Student: A glutamate sits on a strand of primosomal replication protein N, with another glutamate two positions away on either side. How does a 63-residue minibinder meet this site?

The target sequence is MNQEEAAENPNKFGEAGKAGENQFNLTAILVAKSILRYTPAGLPICEFELEHESEQLEASKPRMVKCTVSAVALGVAANQVNGLEVGSLKNWSGFIALRSHKSKSLRFHVCAVREC

The starting binder is SSSDRQAEIVGRILKRVIERLKKQYRGDPKAFRRAVYRLYKLYRKNPKERRAFLKALKEVLAE

Here is the predicted structure of the unmutated complex.
């Protein structure tokens, strides 16, 4: 997909997973972050924690949701998170995956960060 | 309203963040004040969020 297609239809990258959609969006406060590190391939990586609270409808009934989400960003997104202050409220977008193939714990892989 | 609800949620989370900073910088009040001021700068431009922050800070300091 070229740059023009991505700009015209931002969901094109999300649609690259047509066989299985995996798009996770969360409004959350950055409450902890690692120092910026690099993968063996030289790609920036930053691990961080997001704290979320909201009221949601579940089976047509309101419920309060409060959770801490373990997150990671790579590349441009890692550099962006590295530049954020702890305490920042943002809209975080990406996908979920296991921490490792042997883990039952999930991680939020953040691909984009936007102002609220 | 949704902006009132957002500010209330922000305040509750910020209270927990300030509590962690207080513990982290126990014995170093200058570092604590600097960290709190950096948080304040993130929220000071929105009046509802600024009020929520100041309320959260006041509650933590009263503990």

Tutor: That residue is the target's Glu53, between Glu51 and Glu55. The binder's first helix lies along this strand, while its second meets target Glu85, Gly87 and Leu89. All structures and binding effects here are computed, and confirming them would take experiments.

Student: The first variant combines I9H, V10I and L21Q in helix 1. Ile9 rests against target Glu53, Val10 grazes target Ile29 and Leu89, and Leu21 has no lasting contact. Does it bind less well than the start?

Tutor: No, it is predicted to bind better, and becomes the baseline that the next mutations build on. His9 hydrogen-bonds to target Glu53 and also reaches Ser54 and Met64. Ile10 settles against target Leu89, while Gln21 stays free. The hydrogen bond and fuller packing may both help, but this variant cannot separate them.

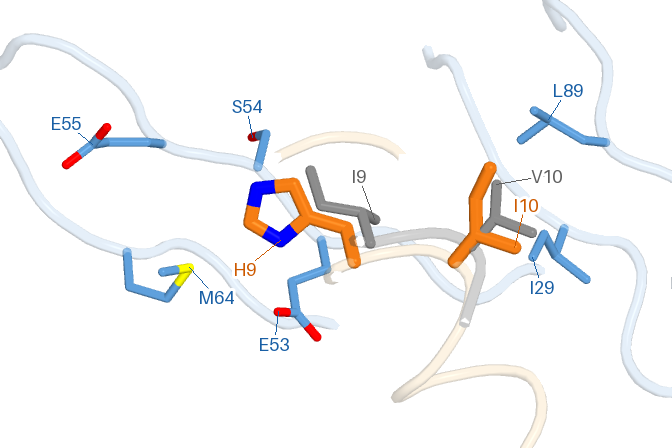
I9H and V10I near target Ile29, Glu53, Ser54, Met64 and Leu89, with old side chains gray, new ones orange and target residues blue. The close-ups each come from a single predicted structure, whose polar contacts are dashed; the text counts only contacts that most of the models share.

Student: R38I, in helix 2, replaces an arginine that forms a salt bridge with target Glu85. Is this a stronger binder?

Tutor: No, it is predicted to be much weaker. No reliable bound arrangement emerges. Isoleucine cannot pair with a carboxylate, so losing the salt bridge is a likely cause.

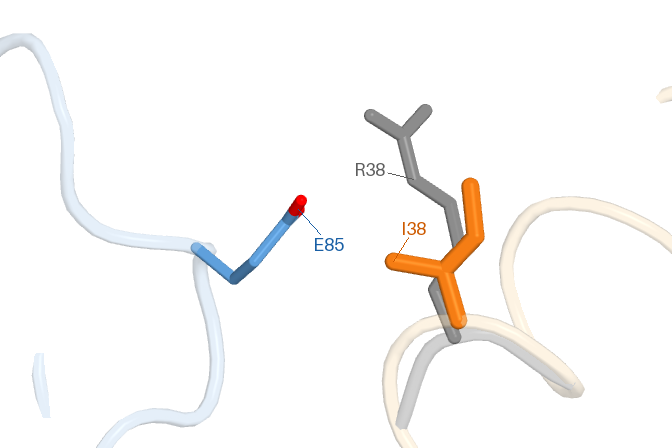
R38I beside target Glu85.

Student: Binder Arg20 pairs with target Glu51. Give a verdict on R20K: tighter, looser or the same?

Tutor: Far looser, by prediction. Lys20 keeps the charge but finds no stable partner. Lysine is shorter and lacks arginine's broad, hydrogen-bonding guanidinium group, so it may be unable to hold the glutamate from here.

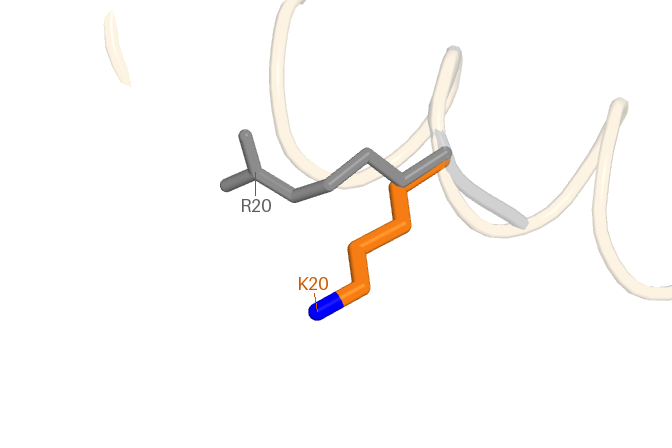
R20K on the binder's first helix.

Student: Binder Arg5, Arg12 and Arg16 form salt bridges with target Glu55, Glu53 and Glu51, respectively, and the latter two arginines lie near target Lys66. What's the binding verdict on R5V, R12K and R16K together?

Tutor: Unfavorable: much weaker predicted binding, with no convincing placement on the target. Removing one charge and shortening two charged side chains probably spoils the match to the glutamate row, though no single mutation can be blamed.

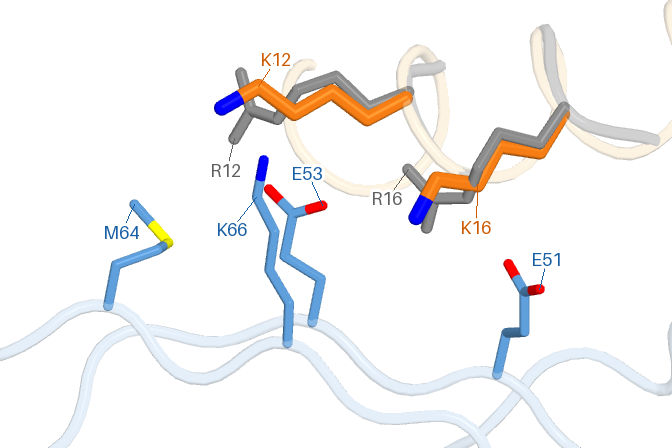
R12K and R16K near target Glu51, Glu53, Met64 and Lys66.

Student: R16Q alone replaces the arginine that pairs with target Glu51 close to the like charge of Lys66. Does it give the target a stronger partner than the baseline?

Tutor: No, a far weaker one is predicted, and its bound position is uncertain. Neutral glutamine should ease any repulsion from target Lys66, but the salt bridge appears to be worth more.

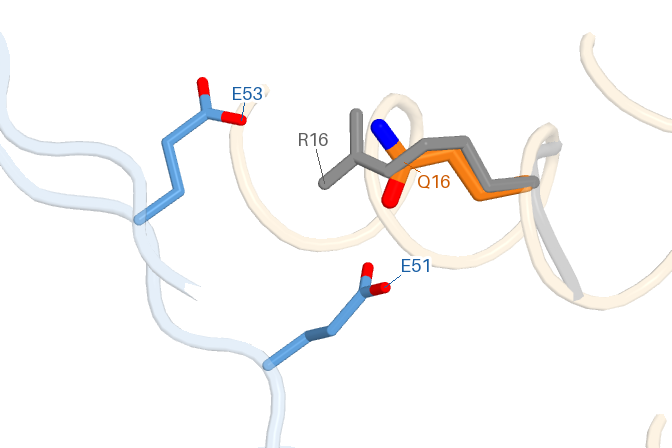
R16Q beside target Glu51 and Glu53.

Student: Glu49, in binder helix 3, makes no regular contact with the target. Does the E49L variant bind less well?

Tutor: No, it is modelled as binding better and becomes the baseline. Leu49 just brushes target Leu89. Binder Ile10 and Leu14 gain packing against target Ile29, and binder Leu39 against Gly87, although binder Val17 and Tyr43 lose some packing. Leucine may suit this nonpolar patch, and removing a negative charge may help against an acidic site.

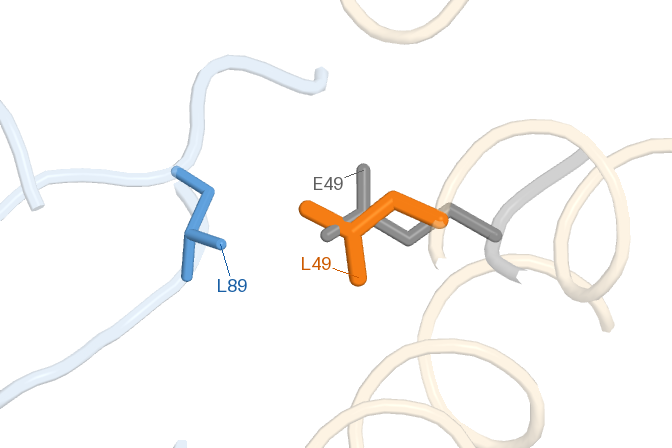
E49L beside target Leu89.

Student: Binder Gln6 lightly touches target Thr27. Is the Q6H variant a stronger binder?

Tutor: Yes, stronger in the prediction, so it is carried forward. His6 skims target Thr27 and Leu89. Contacts this faint do not clearly explain the gain.

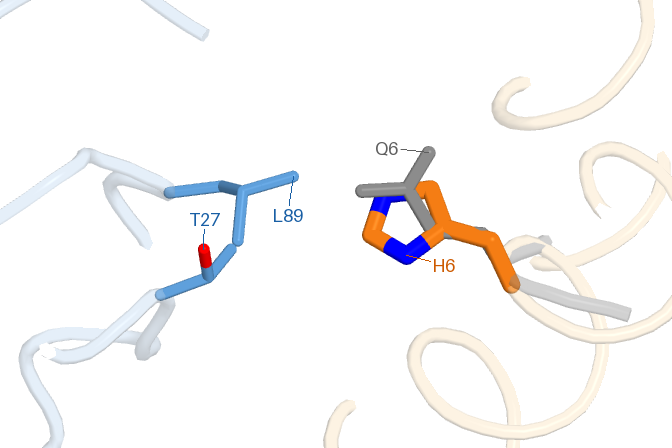
Q6H near target Thr27 and Leu89.

Student: Binder Arg38 now only grazes target Glu85, and binder Ser2 and Leu61 have no steady partners. Is binding tighter, looser or the same with S2P, R38I and L61E?

Tutor: Much looser, as computed, with no dependable complex. R38I is already damaging alone in an earlier baseline, which makes it a suspect, but the other mutations could contribute.

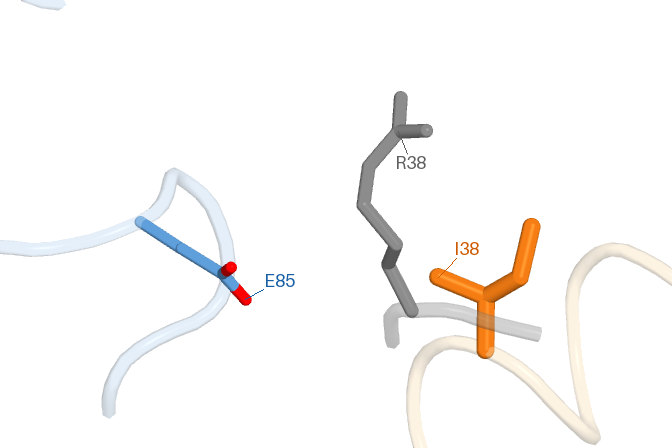
R38I next to target Glu85.

Student: What's the verdict on E19R in helix 1 with R50F and F53M in helix 3? None of the old residues consistently touches the target.

Tutor: Favorable: stronger predicted binding, and all three enter the baseline. The new residues make no steady contact either. Binder Arg38 now packs against target Glu85, while binder Leu42 loses that contact. An indirect effect on how the helices sit is possible, but the contacts leave the cause open.

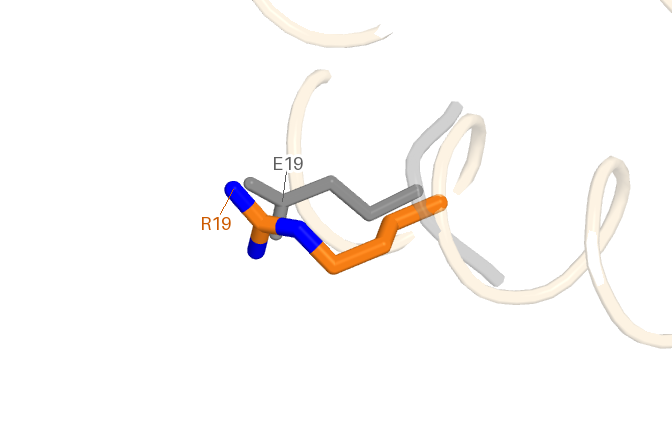
E19R on the binder's first helix.

Student: Binder Ile13 nestles among target Ile29, Glu51, His52 and Glu53. Binder Arg16 now pairs with both those glutamates, and Leu49 brushes target Leu89. Do I13K, R16I and L49Y give the target a stronger partner?

Tutor: No, a much weaker one is expected, and it cannot be placed with confidence. A charge enters a closely packed position, salt bridges are removed, and a bulky ring is added. Any of these might hurt.

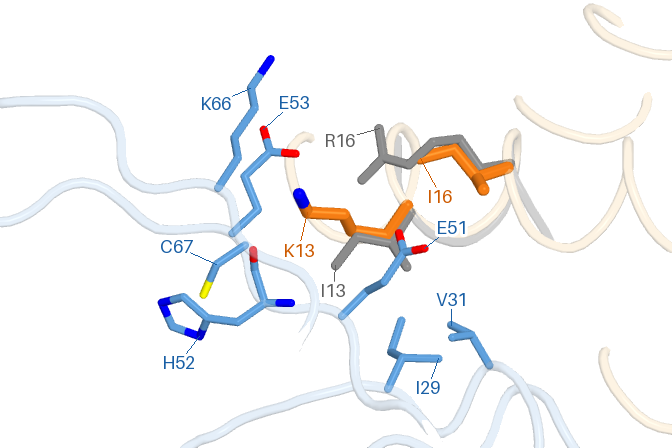
I13K and R16I among target Ile29, Val31, Glu51, His52, Glu53 and Lys66.

Student: H9I restores the starting residue, replacing the histidine that hydrogen-bonds to target Glu53 and touches Ser54 and Met64. Does it bind less well than the baseline?

Tutor: Yes, it is predicted to bind less well. Ile9 keeps only packing against target Glu53, and binder Arg12 and Ile13 lose some of theirs along that strand. This isolates a benefit of histidine over isoleucine, plausibly its hydrogen bond.

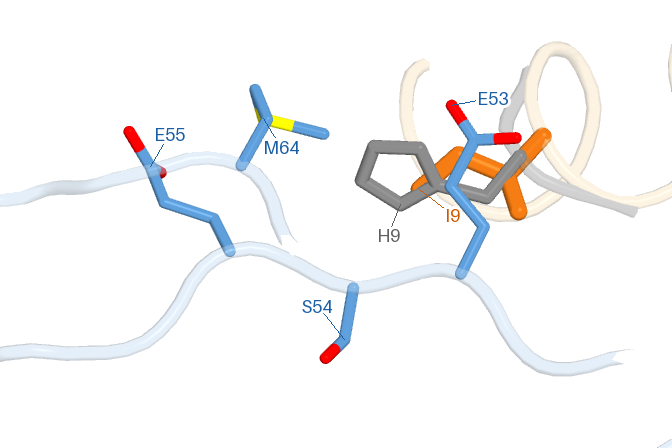
H9I near target Glu53, Ser54, Glu55 and Met64.

Student: Binder Ile10 lies against target Ile29 and Leu89. Is the I10L variant a stronger binder?

Tutor: No, its computed binding is far weaker. Leu10 keeps target Ile29 but loses Leu89. The two side chains are isomers, so shape is the likely issue: isoleucine branches nearer the backbone, which seems to let it touch both partners.

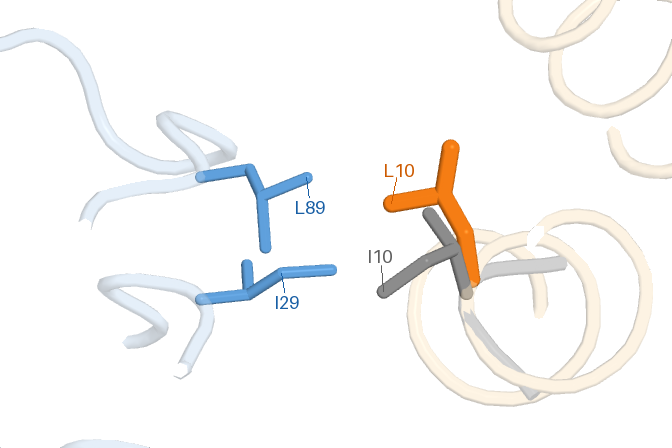
I10L beside target Ile29 and Leu89.

Student: Lys58, in binder helix 3, has no lasting target contact. Is K58R tighter, looser or the same?

Tutor: About the same in the prediction, so the baseline stays. Arg58 also finds no partner. Binder Arg16 loses its bridge to target Glu53, which suggests that this pairing is dispensable.

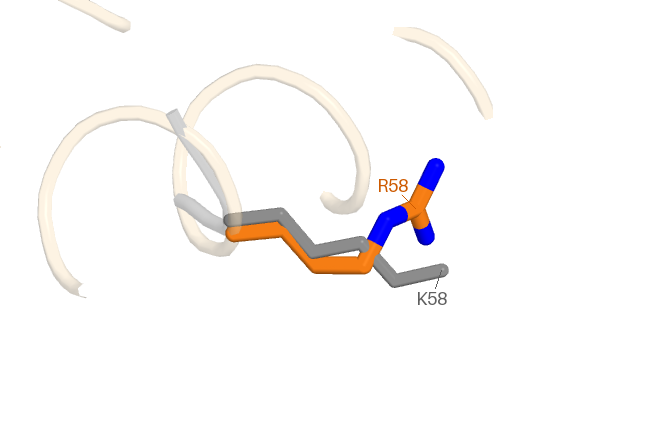
K58R on the binder's third helix.

Student: What's the verdict on H9S, which puts a small hydroxyl side chain where histidine meets target Glu53, Ser54 and Met64?

Tutor: Indifferent: no real change in predicted binding, and His9 is retained. Ser9 gives up target Ser54 and Met64 but still touches and hydrogen-bonds to Glu53. Since serine matches histidine and isoleucine falls short, the hydrogen bond seems to matter more than bulk.

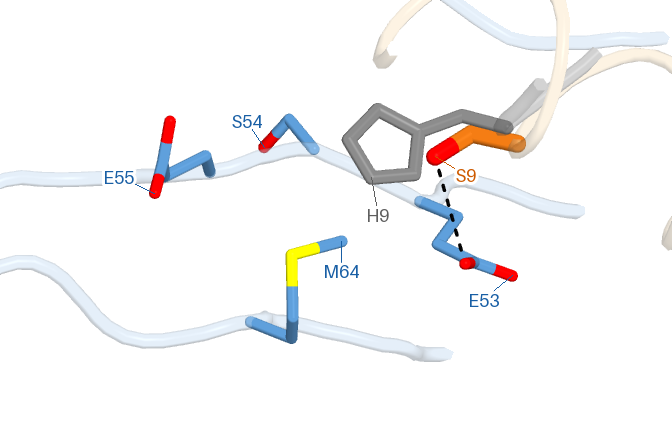
H9S near target Glu53, Ser54, Glu55 and Met64.

Student: Binder His9 bonds to target Glu53, Ile18 has no regular partner, and Gln21 skims target Val86. Do H9I, I18R and Q21W give the target a stronger partner?

Tutor: No, a far weaker one by prediction, with no trustworthy binding geometry. H9I removes the hydrogen bond, but it costs less alone, so the added arginine or the large tryptophan probably does further harm.

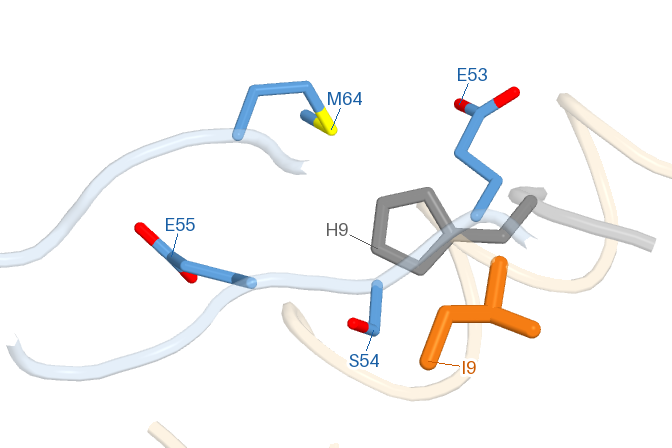
H9I with target Glu53, Ser54, Glu55 and Met64.

Student: Tyr37, in binder helix 2, makes no sustained target contact. Does the Y37K variant bind less well?

Tutor: No, it is expected to bind about as well, and the baseline is unchanged. Lys37 also stays out of contact. Extra positive charge apparently does little here without a partner, even against an acidic site.

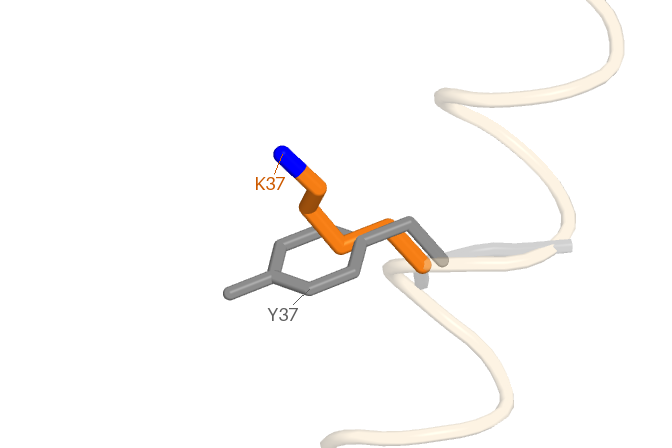
Y37K on the binder's second helix.

Student: Binder Leu49 only just reaches target Leu89. Is L49Y alone a stronger binder?

Tutor: No, it is modelled as weaker, although Tyr49 packs more fully against target Leu89. Binder Arg16 loses its bridge to target Glu53, but that also happens in harmless variants. The contacts do not settle the cause; perhaps the larger, more polar ring fits less comfortably.

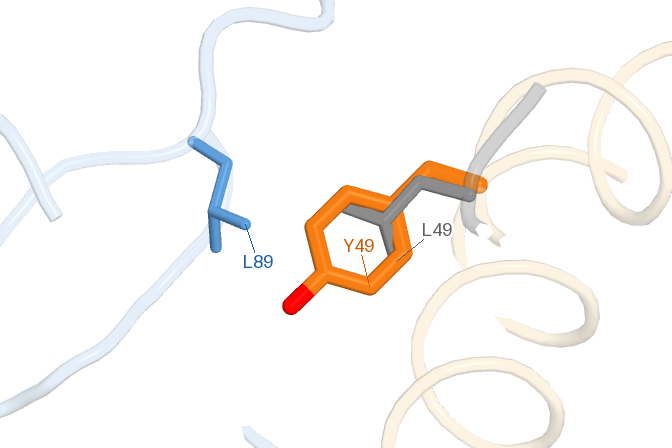
L49Y beside target Leu89.

Student: H9I again replaces the histidine bonded to target Glu53, now with K22R and A35R at positions lacking steady target contact. Tighter, looser or the same?

Tutor: Far looser, as predicted. Ile9 touches target Glu53 without a hydrogen bond, and binder Arg12 and Ile13 lose packing, just as with H9I alone. Neither new arginine engages the target, so the contacts do not explain the larger drop.

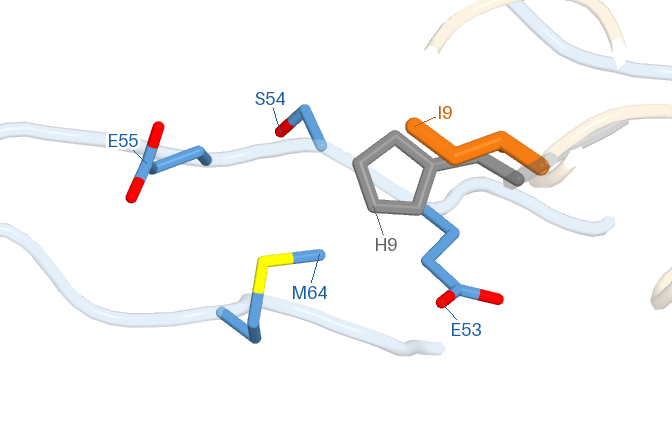
H9I alongside target Glu53, Ser54, Glu55 and Met64.

Student: Which design comes out best overall?

Tutor: The one carrying Q6H, I9H, V10I, E19R, L21Q, E49L, R50F and F53M. It is predicted to bind far better than the start, with a confidently modelled interface.

Its sequence is SSSDRHAEHIGRILKRVIRRQKKQYRGDPKAFRRAVYRLYKLYRKNPKLFRAMLKALKEVLAE

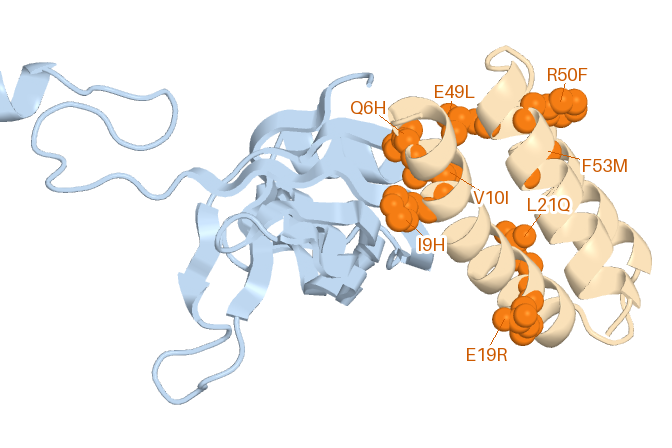
The whole final complex, with the target pale blue, the binder pale orange and side chains that differ from the start as orange spheres.

Student: What does this target want from a binder?

Tutor: The predictions favor arginines facing its glutamates: binder Arg5 with target Glu55, Arg12 with Glu53, Arg16 and Arg20 with Glu51, and Arg38 with Glu85. Single mutations support the last three arginines, while the first two are tested only in combination. Binder position 9 does best with a hydrogen-bond donor to target Glu53, either histidine or serine.

Alongside these, the predictions favor well-fitted nonpolar side chains. Binder Ile10 spans target Ile29 and Leu89, binder Ile13 and Leu14 also cover Ile29, and Val17 meets target Val31. From helix 2, Leu42 rests on target Gly87, while Tyr43 hydrogen-bonds to that glycine's backbone and lies against target Leu89. At the edge of the interface, histidine is preferred to glutamine at binder position 6, and leucine to glutamate or tyrosine at 49.

The predictions argue against neutralizing binder Arg16 or Arg38 and against losing the hydrogen bond at position 9. They also disfavor two swaps that look conservative, lysine for Arg20 and leucine for Ile10, where reach and shape appear to count.